Client: The target is an Actinomycetes protein of the "transcriptional regulatory, C terminal" family, possibly a single domain: MARHIADELTRRAPRFHAGGHIVSVRSCGIAVDGETRQISPAGMALMKRLMVRPGQVVSREDLLAALPGGGDDTHAVETAMTRLRAALGAPKVIQTVVKRGYRLAIDPTTIGECHG

The starting design is an antibody Fv, numbered sequentially along each chain: VH: QVQLVQSGAEVKKPGASVKVSCKASGYTFTKHKIHWVRQAPGQGLEWMGYIATAIGLTKYAQNFQDRVTMTRDTSISTAYMELSRLRSDDTAVYYCARLSTYISSSGFRNYWGQGTTVTVSS VL: DIVMSQSPSSLSASVGDRVTITCKSSQSDDGGVKLSDWLAWYQQKPGKSPKLLIYWLSKRASGVPDRFSGSGSGTDFTLTISSLQPEDFATYYCQQYYDGITFGQGTKLEIK

Backbone model:
Amino acid sequence: MARHIADELTRRAPRFHAGGHIVSVRSCGIAVDGETRQISPAGMALMKRLMVRPGQVVSREDLLAALPGGGDDTHAVETAMTRLRAALGAPKVIQTVVKRGYRLAIDPTTIGECHG
Amino acid sequence: QVQLVQSGAEVKKPGASVKVSCKASGYTFTKHKIHWVRQAPGQGLEWMGYIATAIGLTKYAQNFQDRVTMTRDTSISTAYMELSRLRSDDTAVYYCARLSTYISSSGFRNYWGQGTTVTVSS
Amino acid sequence: DIVMSQSPSSLSASVGDRVTITCKSSQSDDGGVKLSDWLAWYQQKPGKSPKLLIYWLSKRASGVPDRFSGSGSGTDFTLTISSLQPEDFATYYCQQYYDGITFGQGTKLEIK
Repeated sequence: MARHIADELTRRAPRFHAGGHIVSVRSCGIAVDGETRQISPAGMALMKRLMVRPGQVVSREDLLAALPGGGDDTHAVETAMTRLRAALGAPKVIQTVVKRGYRLAIDPTTIGECHG
Repeated sequence: QVQLVQSGAEVKKPGASVKVSCKASGYTFTKHKIHWVRQAPGQGLEWMGYIATAIGLTKYAQNFQDRVTMTRDTSISTAYMELSRLRSDDTAVYYCARLSTYISSSGFRNYWGQGTTVTVSS
Repeated sequence: DIVMSQSPSSLSASVGDRVTITCKSSQSDDGGVKLSDWLAWYQQKPGKSPKLLIYWLSKRASGVPDRFSGSGSGTDFTLTISSLQPEDFATYYCQQYYDGITFGQGTKLEIK
């Protein structure tokens, strides 16, 4: 609650359109369609890594390197990704690219900064 | 406690429009979507769409895409659903609902309005 | 839109019976995300709003008795009531919440 209020009081954060949703990553959570979700540190690490080059595929090995605690193998990435999608309630935001990794499913007409 | 209170019953003629309101209380209105679901007499539940109340983003079921408009007024915590070009088969109870679609520390809980009966007859 | 098809449309059963209601989706997977994980079941009694029974395929909502269970994979999902009680006579709906929301057409469970 207090962290959510503080996040809403910060300056505008960049946002992007993915999977039919408007997504904005904050310091302590992720807003989906303007609704801030509490995201685990592992989930935040994955999302921040995917955002480095939005729409580019990021390998499971690269995502593993981003996880806090440094899991033993890429199955840790699969588990954390499943949990991230559930916490977002927007499973189409992150696309699995079979045998290659994961990417943000950027809508082709929109990559932009939130000015709201 | 979360409440969704809807406007009263309406009787309409074919070709008219109806606008149903849904006033929310007991939670921060802009943190949750409002869904609209209707149920014709003796029939099942039919999802019409939602509005993301924080930003006004809507998603409509395909069957309603050309006839439904969902809006909200955040200053009075109220969502609206307007259905145009009414037909007799639009006779139904119309519900607003706050439906969980993600895992959170608040649990996975749904809240429904009391329903608004809309009767379309010539 | 994802279509959810329920069967049977109606079912007569006696108290104590085990009943199974099935639901089939028009879509199974999308980009490594299983639609089955985004499935819920509802109970509705006449004149009442729907009540959530099961979400996330198999998780029981708060206060729901353990005689209710959900399962499934791919496009095929089931709600099972292991020992039917008098208060269980109602209409049951499956629901996907993977992409928008779609309800099945419902299954009316009546006392024999």

How does it sit?

Consultant: The structures and the effect of every substitution are computed predictions, not measurements. Heavy Lys33 forms salt bridges with target Asp33 and Glu35, close to the like-charged Arg37, while CDR-H2 rests on target Ile22, Asp33 and Gly34. Heavy Ile103, light Trp38 and light Trp56 gather around target Ala86, in a helix. CDR-L1 reaches the target strand at Thr96, and CDR-L3 covers target Pro91 and Lys92. This design is the current lead.

Client: What happens with light Gly32 to Glu and light Asp99 to Ile?

Consultant: A large predicted loss, with no reliable placement on the target. Ile cannot keep light Asp99's salt bridge to target Lys92, and Glu adds bulk where glycine grazes target Arg85 and Thr96. Either could be responsible.

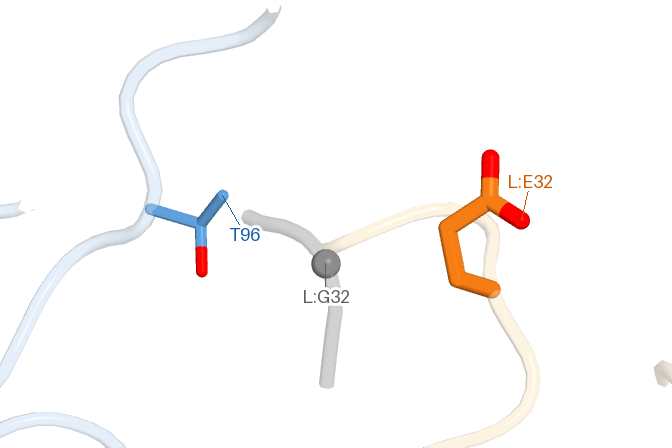
Light Gly32 to Glu is overlaid on the earlier pose near target Thr96, with the old residue gray, the new orange and the target blue. Here and below, any dashes link polar atoms that lie close in one sampled model; some don't hold up in repeat predictions, and the text doesn't count them.

Client: And heavy Ala54 to Leu with heavy Tyr102 to Lys?

Consultant: They are expected to reduce affinity sharply, leaving the binding position uncertain. Leu may crowd target Gly34, where alanine fits, while Lys replaces a ring lying against target Arg37 with a potentially repulsive charge.

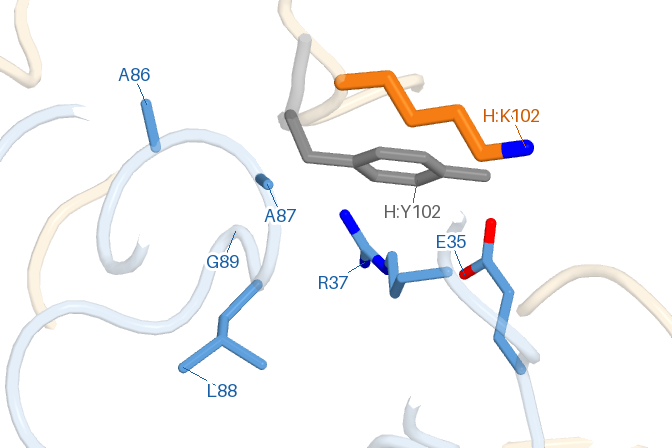
Heavy Tyr102 to Lys is shown with target Glu35, Arg37 and Ala86 through Gly89.

Client: What about heavy Lys33 to Tyr with heavy Tyr102 to Glu?

Consultant: This variant is expected to be a much weaker binder, and no dependable complex emerges. It gives up both the salt bridges to target Asp33 and Glu35 and the ring against Arg37, so neither substitution can be judged alone.

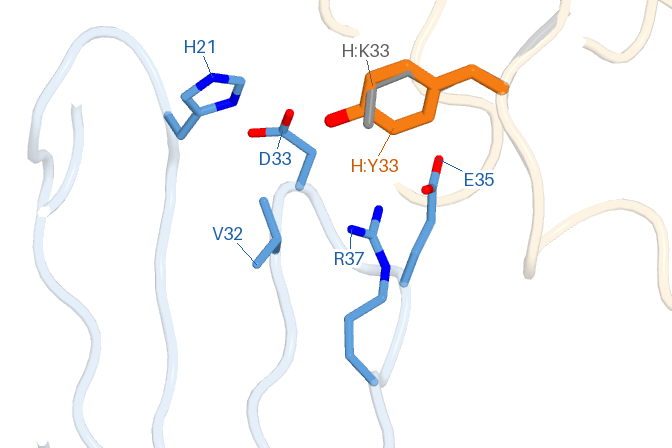
Heavy Lys33 to Tyr is overlaid on the earlier pose beside target Asp33, Glu35 and Arg37.

Client: How do heavy Tyr50 to Gly and light Tyr98 to Lys fare?

Consultant: Predicted affinity falls steeply, without a settled orientation. Gly removes a CDR-H2 ring bordering target His21 and Asp33. Lys takes away the aromatic cover over target Pro91 and Lys92, and may repel the latter.

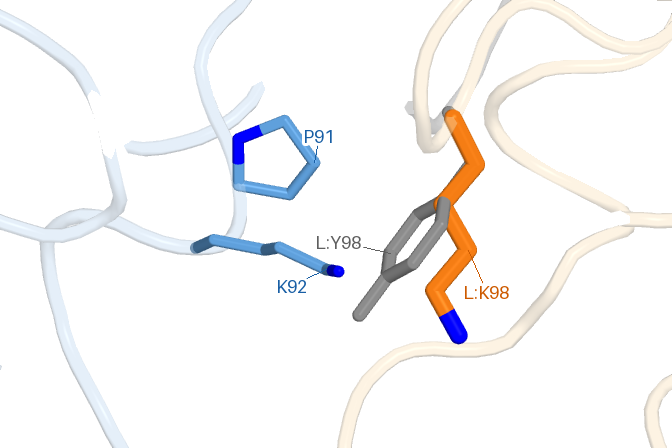
Light Tyr98 to Lys is superimposed on the earlier pose by target Pro91 and Lys92.

Client: Take heavy Ile103 to Val with light Val33 to Ile.

Consultant: That is a predicted loss. Heavy Val103 keeps the backbone hydrogen bond to target Ala86 but no longer nestles against it. Light Ile33 only brushes target Arg85, Pro91 and Ile94, whereas valine rests on Arg85. Looser packing at both sites is a plausible cause.

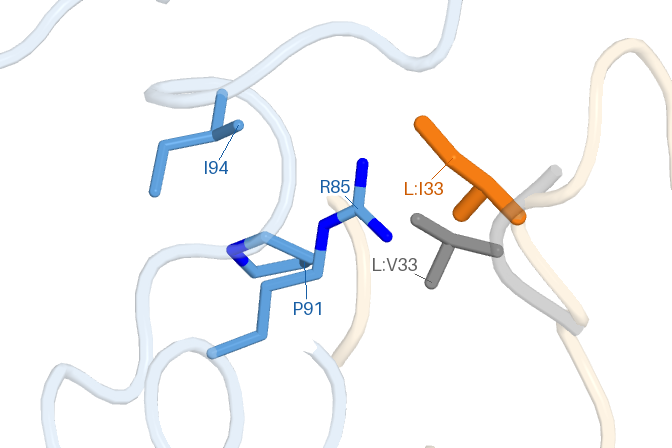
Light Val33 to Ile appears with target Arg85, Pro91 and Ile94.

Client: What of heavy Ile103 to Leu and light Trp38 to Ile?

Consultant: Much weaker binding is expected, with no trustworthy arrangement. Light Trp38 spans target Arg85, Ala86, Gly89 and Pro91, a surface Ile probably cannot cover. The effect of Leu, at a position facing target Ala86, cannot be separated out.

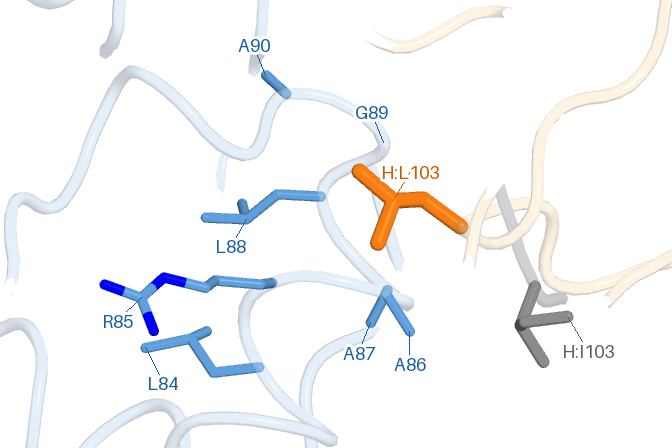
Heavy Ile103 to Leu is overlaid on the earlier pose along target Leu84 through Ala90.

Client: And heavy Tyr50 to Thr with light Gly32 to Asp?

Consultant: The predicted loss is large, and the placement is unresolved. Heavy Tyr50 only skims target His21 and Asp33, as light Gly32 does target Arg85 and Thr96, so contacts explain little. Both might support the antibody's loop shapes.

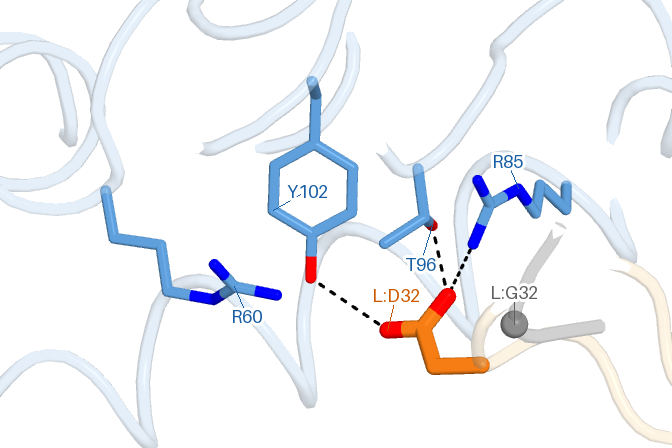
Light Gly32 to Asp is shown among target Arg60, Arg85, Thr96 and Tyr102.

Client: What comes of light Val33 to Arg and light Tyr98 to Met?

Consultant: They are expected to reduce affinity greatly, and the antibody sits differently. Their packing on target Arg85, Pro91 and Lys92 gives way to glancing contacts around target Pro68. Placing arginine beside target Arg85 may disfavor the original pose, as may losing the ring.

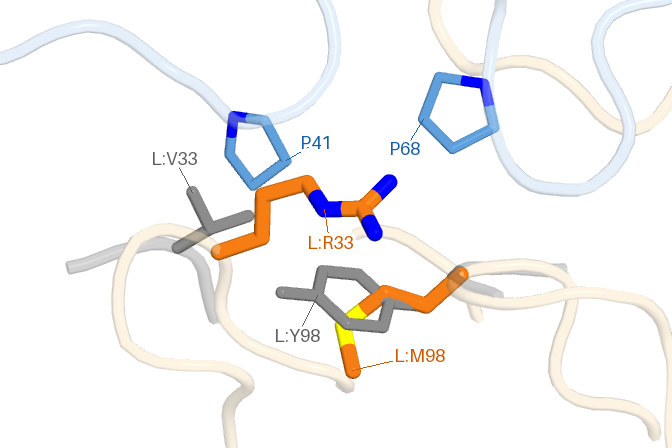
Light Val33 to Arg and Tyr98 to Met appear with target Pro41 and Pro68, the old binder overlaid on the new pose.

Client: How about light Trp38 to Tyr with light Ile101 to Ala?

Consultant: A far weaker binder is predicted, with no clear binding mode. Tyr offers less surface than Trp to the target patch from Arg85 to Pro91. Light Ile101 has no consistent target contact, but shortening it could unsettle CDR-L3.

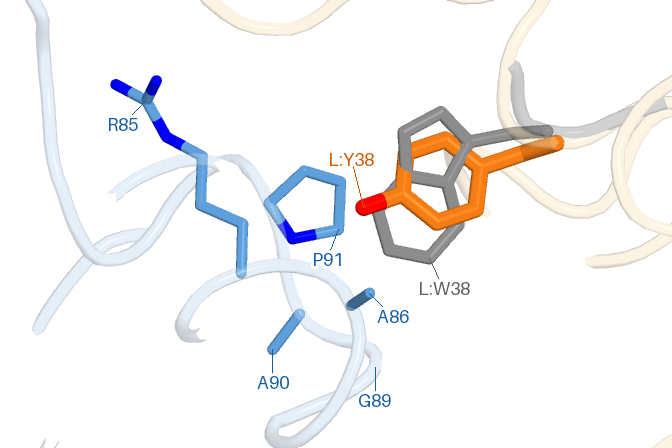
Light Trp38 to Tyr is set on the earlier pose against target Arg85, Ala86, Gly89 and Pro91.

Client: And heavy Tyr50 to Leu with light Gly31 to Ile?

Consultant: This brings a large predicted loss and an uncertain complex. Light Gly31 hydrogen-bonds through its backbone to target Thr96, and Ile, which branches close to the backbone, might distort that pairing. Removing the heavy-chain ring near target His21 and Asp33 could equally matter.

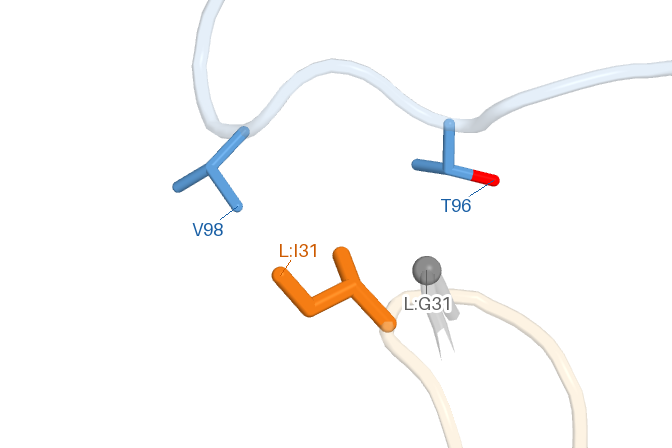
Light Gly31 to Ile is drawn beside target Thr96 and Val98.

Client: What do heavy Ile103 to Pro and light Gly32 to Asp do?

Consultant: Expected affinity drops greatly, with no convincing fit. Proline restricts the backbone and lacks an amide hydrogen, which could disrupt the bond to target Ala86. Asp may strain the glycine-containing loop beside target Arg85 and Thr96.

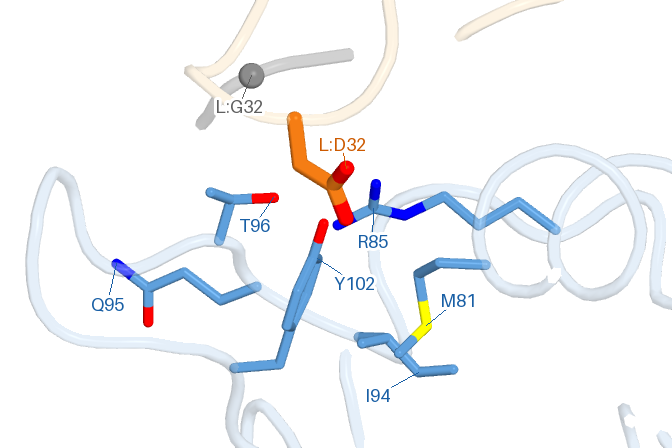
Light Gly32 to Asp is overlaid on the earlier pose near target Arg85 and Ile94 through Thr96.

Client: Consider heavy Lys31 to Arg with heavy Tyr102 to Trp.

Consultant: Predicted affinity is essentially unchanged, so the starting design remains the current lead. Arg, like Lys, only grazes target Glu35. Trp keeps the contact with target Arg37 and adds Ala87, suggesting room for a larger ring without evident benefit.

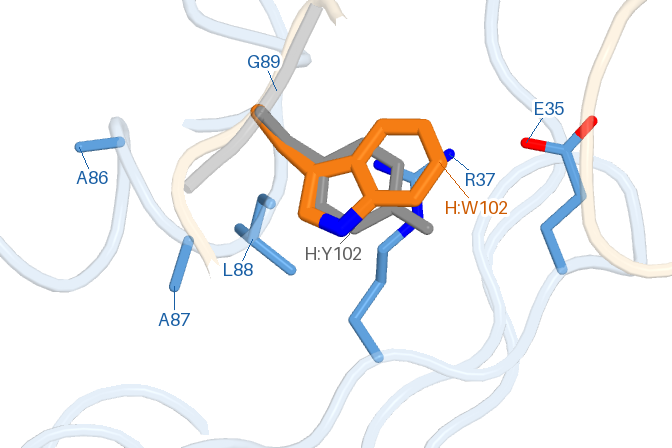
Heavy Tyr102 to Trp appears with target Glu35, Arg37 and Ala86 through Gly89.

Client: What about heavy Lys33 to Arg with heavy Ile103 to Leu?

Consultant: The pair is expected to enhance affinity, and both carry forward into the current lead. Arg keeps the salt bridges to target Asp33 and Glu35, though it packs less on Asp33 and remains near Arg37. Leu preserves the backbone bond and packing at target Ala86. Such similar contacts do not explain the gain or show which substitution supplies it.

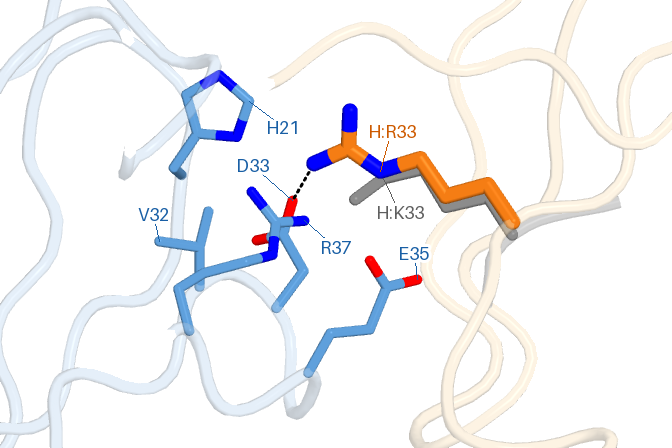
Heavy Lys33 to Arg is shown facing target Asp33, Glu35 and Arg37.

Client: From there, how do heavy Thr53 to Arg and light Tyr98 to Phe fare?

Consultant: They give a large predicted loss. Arg, like Thr, merely skims target Glu35, and Phe still covers target Pro91 and Lys92. CDR-H2 gains contacts with target Ile22, Asp33 and Gly34, while light Gly31 loses a hydrogen bond to target Thr96. These shifts hardly account for so large a drop.

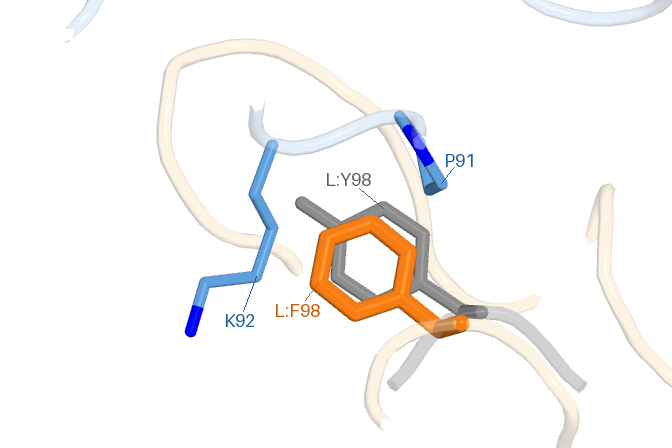
Light Tyr98 to Phe is drawn with target Pro91 and Lys92.

Client: And light Gly32 to His with light Tyr98 to Glu?

Consultant: This is expected to be a much weaker binder, and its position is undetermined. Glu could in principle attract target Lys92, but it sacrifices the ring over target Pro91. His may crowd CDR-L1 near target Arg85 and Thr96.

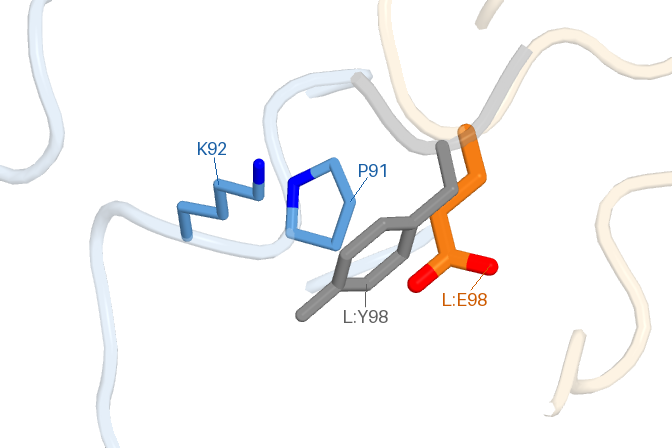
Light Tyr98 to Glu appears beside target Pro91 and Lys92.

Client: What happens with heavy Arg33 to Tyr and light Val33 to Met?

Consultant: Predicted affinity holds about level, and the current lead stays. Tyr trades the salt bridges for hydrogen bonds to target Asp33 and Arg37, plus packing on Asp33. Met touches target Arg85 and Pro91 as valine does. New heavy-chain contacts with target Ile22, Asp33 and Glu35 may be offset elsewhere: heavy Leu103 loses its hold on target Ala86, and light Gly31 its backbone pairing with target Thr96.

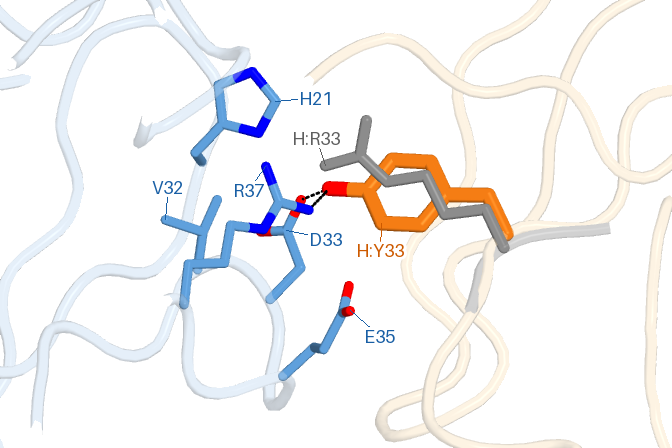
Heavy Arg33 to Tyr is shown with target Asp33, Glu35 and Arg37.

Client: And heavy Arg33 to Tyr with light Gly31 to Gln?

Consultant: A predicted gain, making this variant the current lead. Tyr again hydrogen-bonds to target Asp33 and Arg37, removing a positive charge beside the latter. Heavy Ala52 and Ile55 gain packing on target Asp33 and Ile22 respectively, and heavy Tyr102 hydrogen-bonds to target Glu35. Light Gln31 lies against target Gln95 while keeping the backbone bonds to Thr96, and the target Ala86 contacts survive. Adding contacts while retaining these anchors may explain the gain, though neither substitution is isolated.

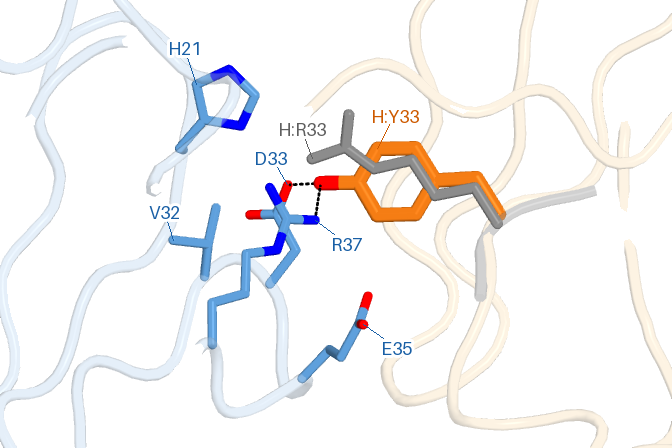
Heavy Arg33 to Tyr is drawn among target His21, Val32, Asp33, Glu35 and Arg37.

Client: Which design is best overall?

Consultant: That last variant, which differs from the start by heavy Lys33 to Tyr, heavy Ile103 to Leu and light Gly31 to Gln. It is expected to be a stronger binder than the starting design, with moderate confidence in its modelled interface.

Its sequence is: VH: QVQLVQSGAEVKKPGASVKVSCKASGYTFTKHYIHWVRQAPGQGLEWMGYIATAIGLTKYAQNFQDRVTMTRDTSISTAYMELSRLRSDDTAVYYCARLSTYLSSSGFRNYWGQGTTVTVSS VL: DIVMSQSPSSLSASVGDRVTITCKSSQSDDQGVKLSDWLAWYQQKPGKSPKLLIYWLSKRASGVPDRFSGSGSGTDFTLTISSLQPEDFATYYCQQYYDGITFGQGTKLEIK

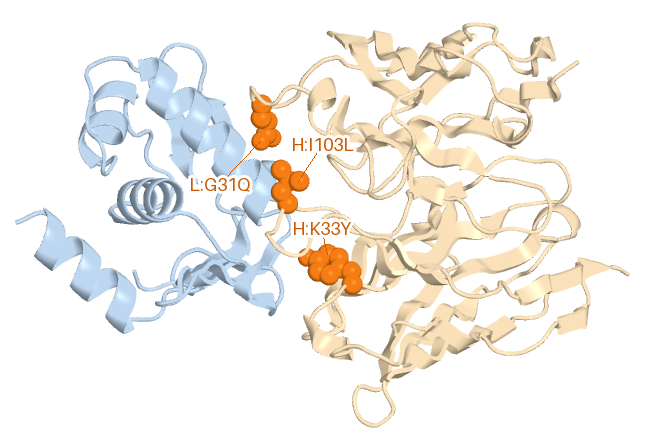
The final complex shows the target in pale blue, the binder in pale orange and side chains differing from the start as orange spheres.

Client: So what does this target want from a binder?

Consultant: At the mixed charges of target Asp33, Glu35 and Arg37, the predictions favor a hydrogen-bonding side chain at heavy 33, either Arg or Tyr depending on the accompanying substitutions, and an aromatic ring at heavy 102. Nonpolar heavy Ala52, Ala54, Ile55 and Leu57 pack alongside.

Around target Ala86, they favor heavy Leu103 with its backbone bond intact, plus the broad rings of light Trp38 and Trp56. Light 33 accommodates Val or Met against target Arg85. Light Tyr98 and Asp99 give target Pro91 and Lys92 a ring and a negative charge, while light Gln31 combines backbone pairing at target Thr96 with packing on Gln95.

The predictions argue against shrinking light Trp38, putting a charge at heavy 102, or replacing light Tyr98, light Gly32 or heavy Tyr50, even though the last two make little contact. Each caution comes from paired substitutions, so the blame on any single residue remains an inference.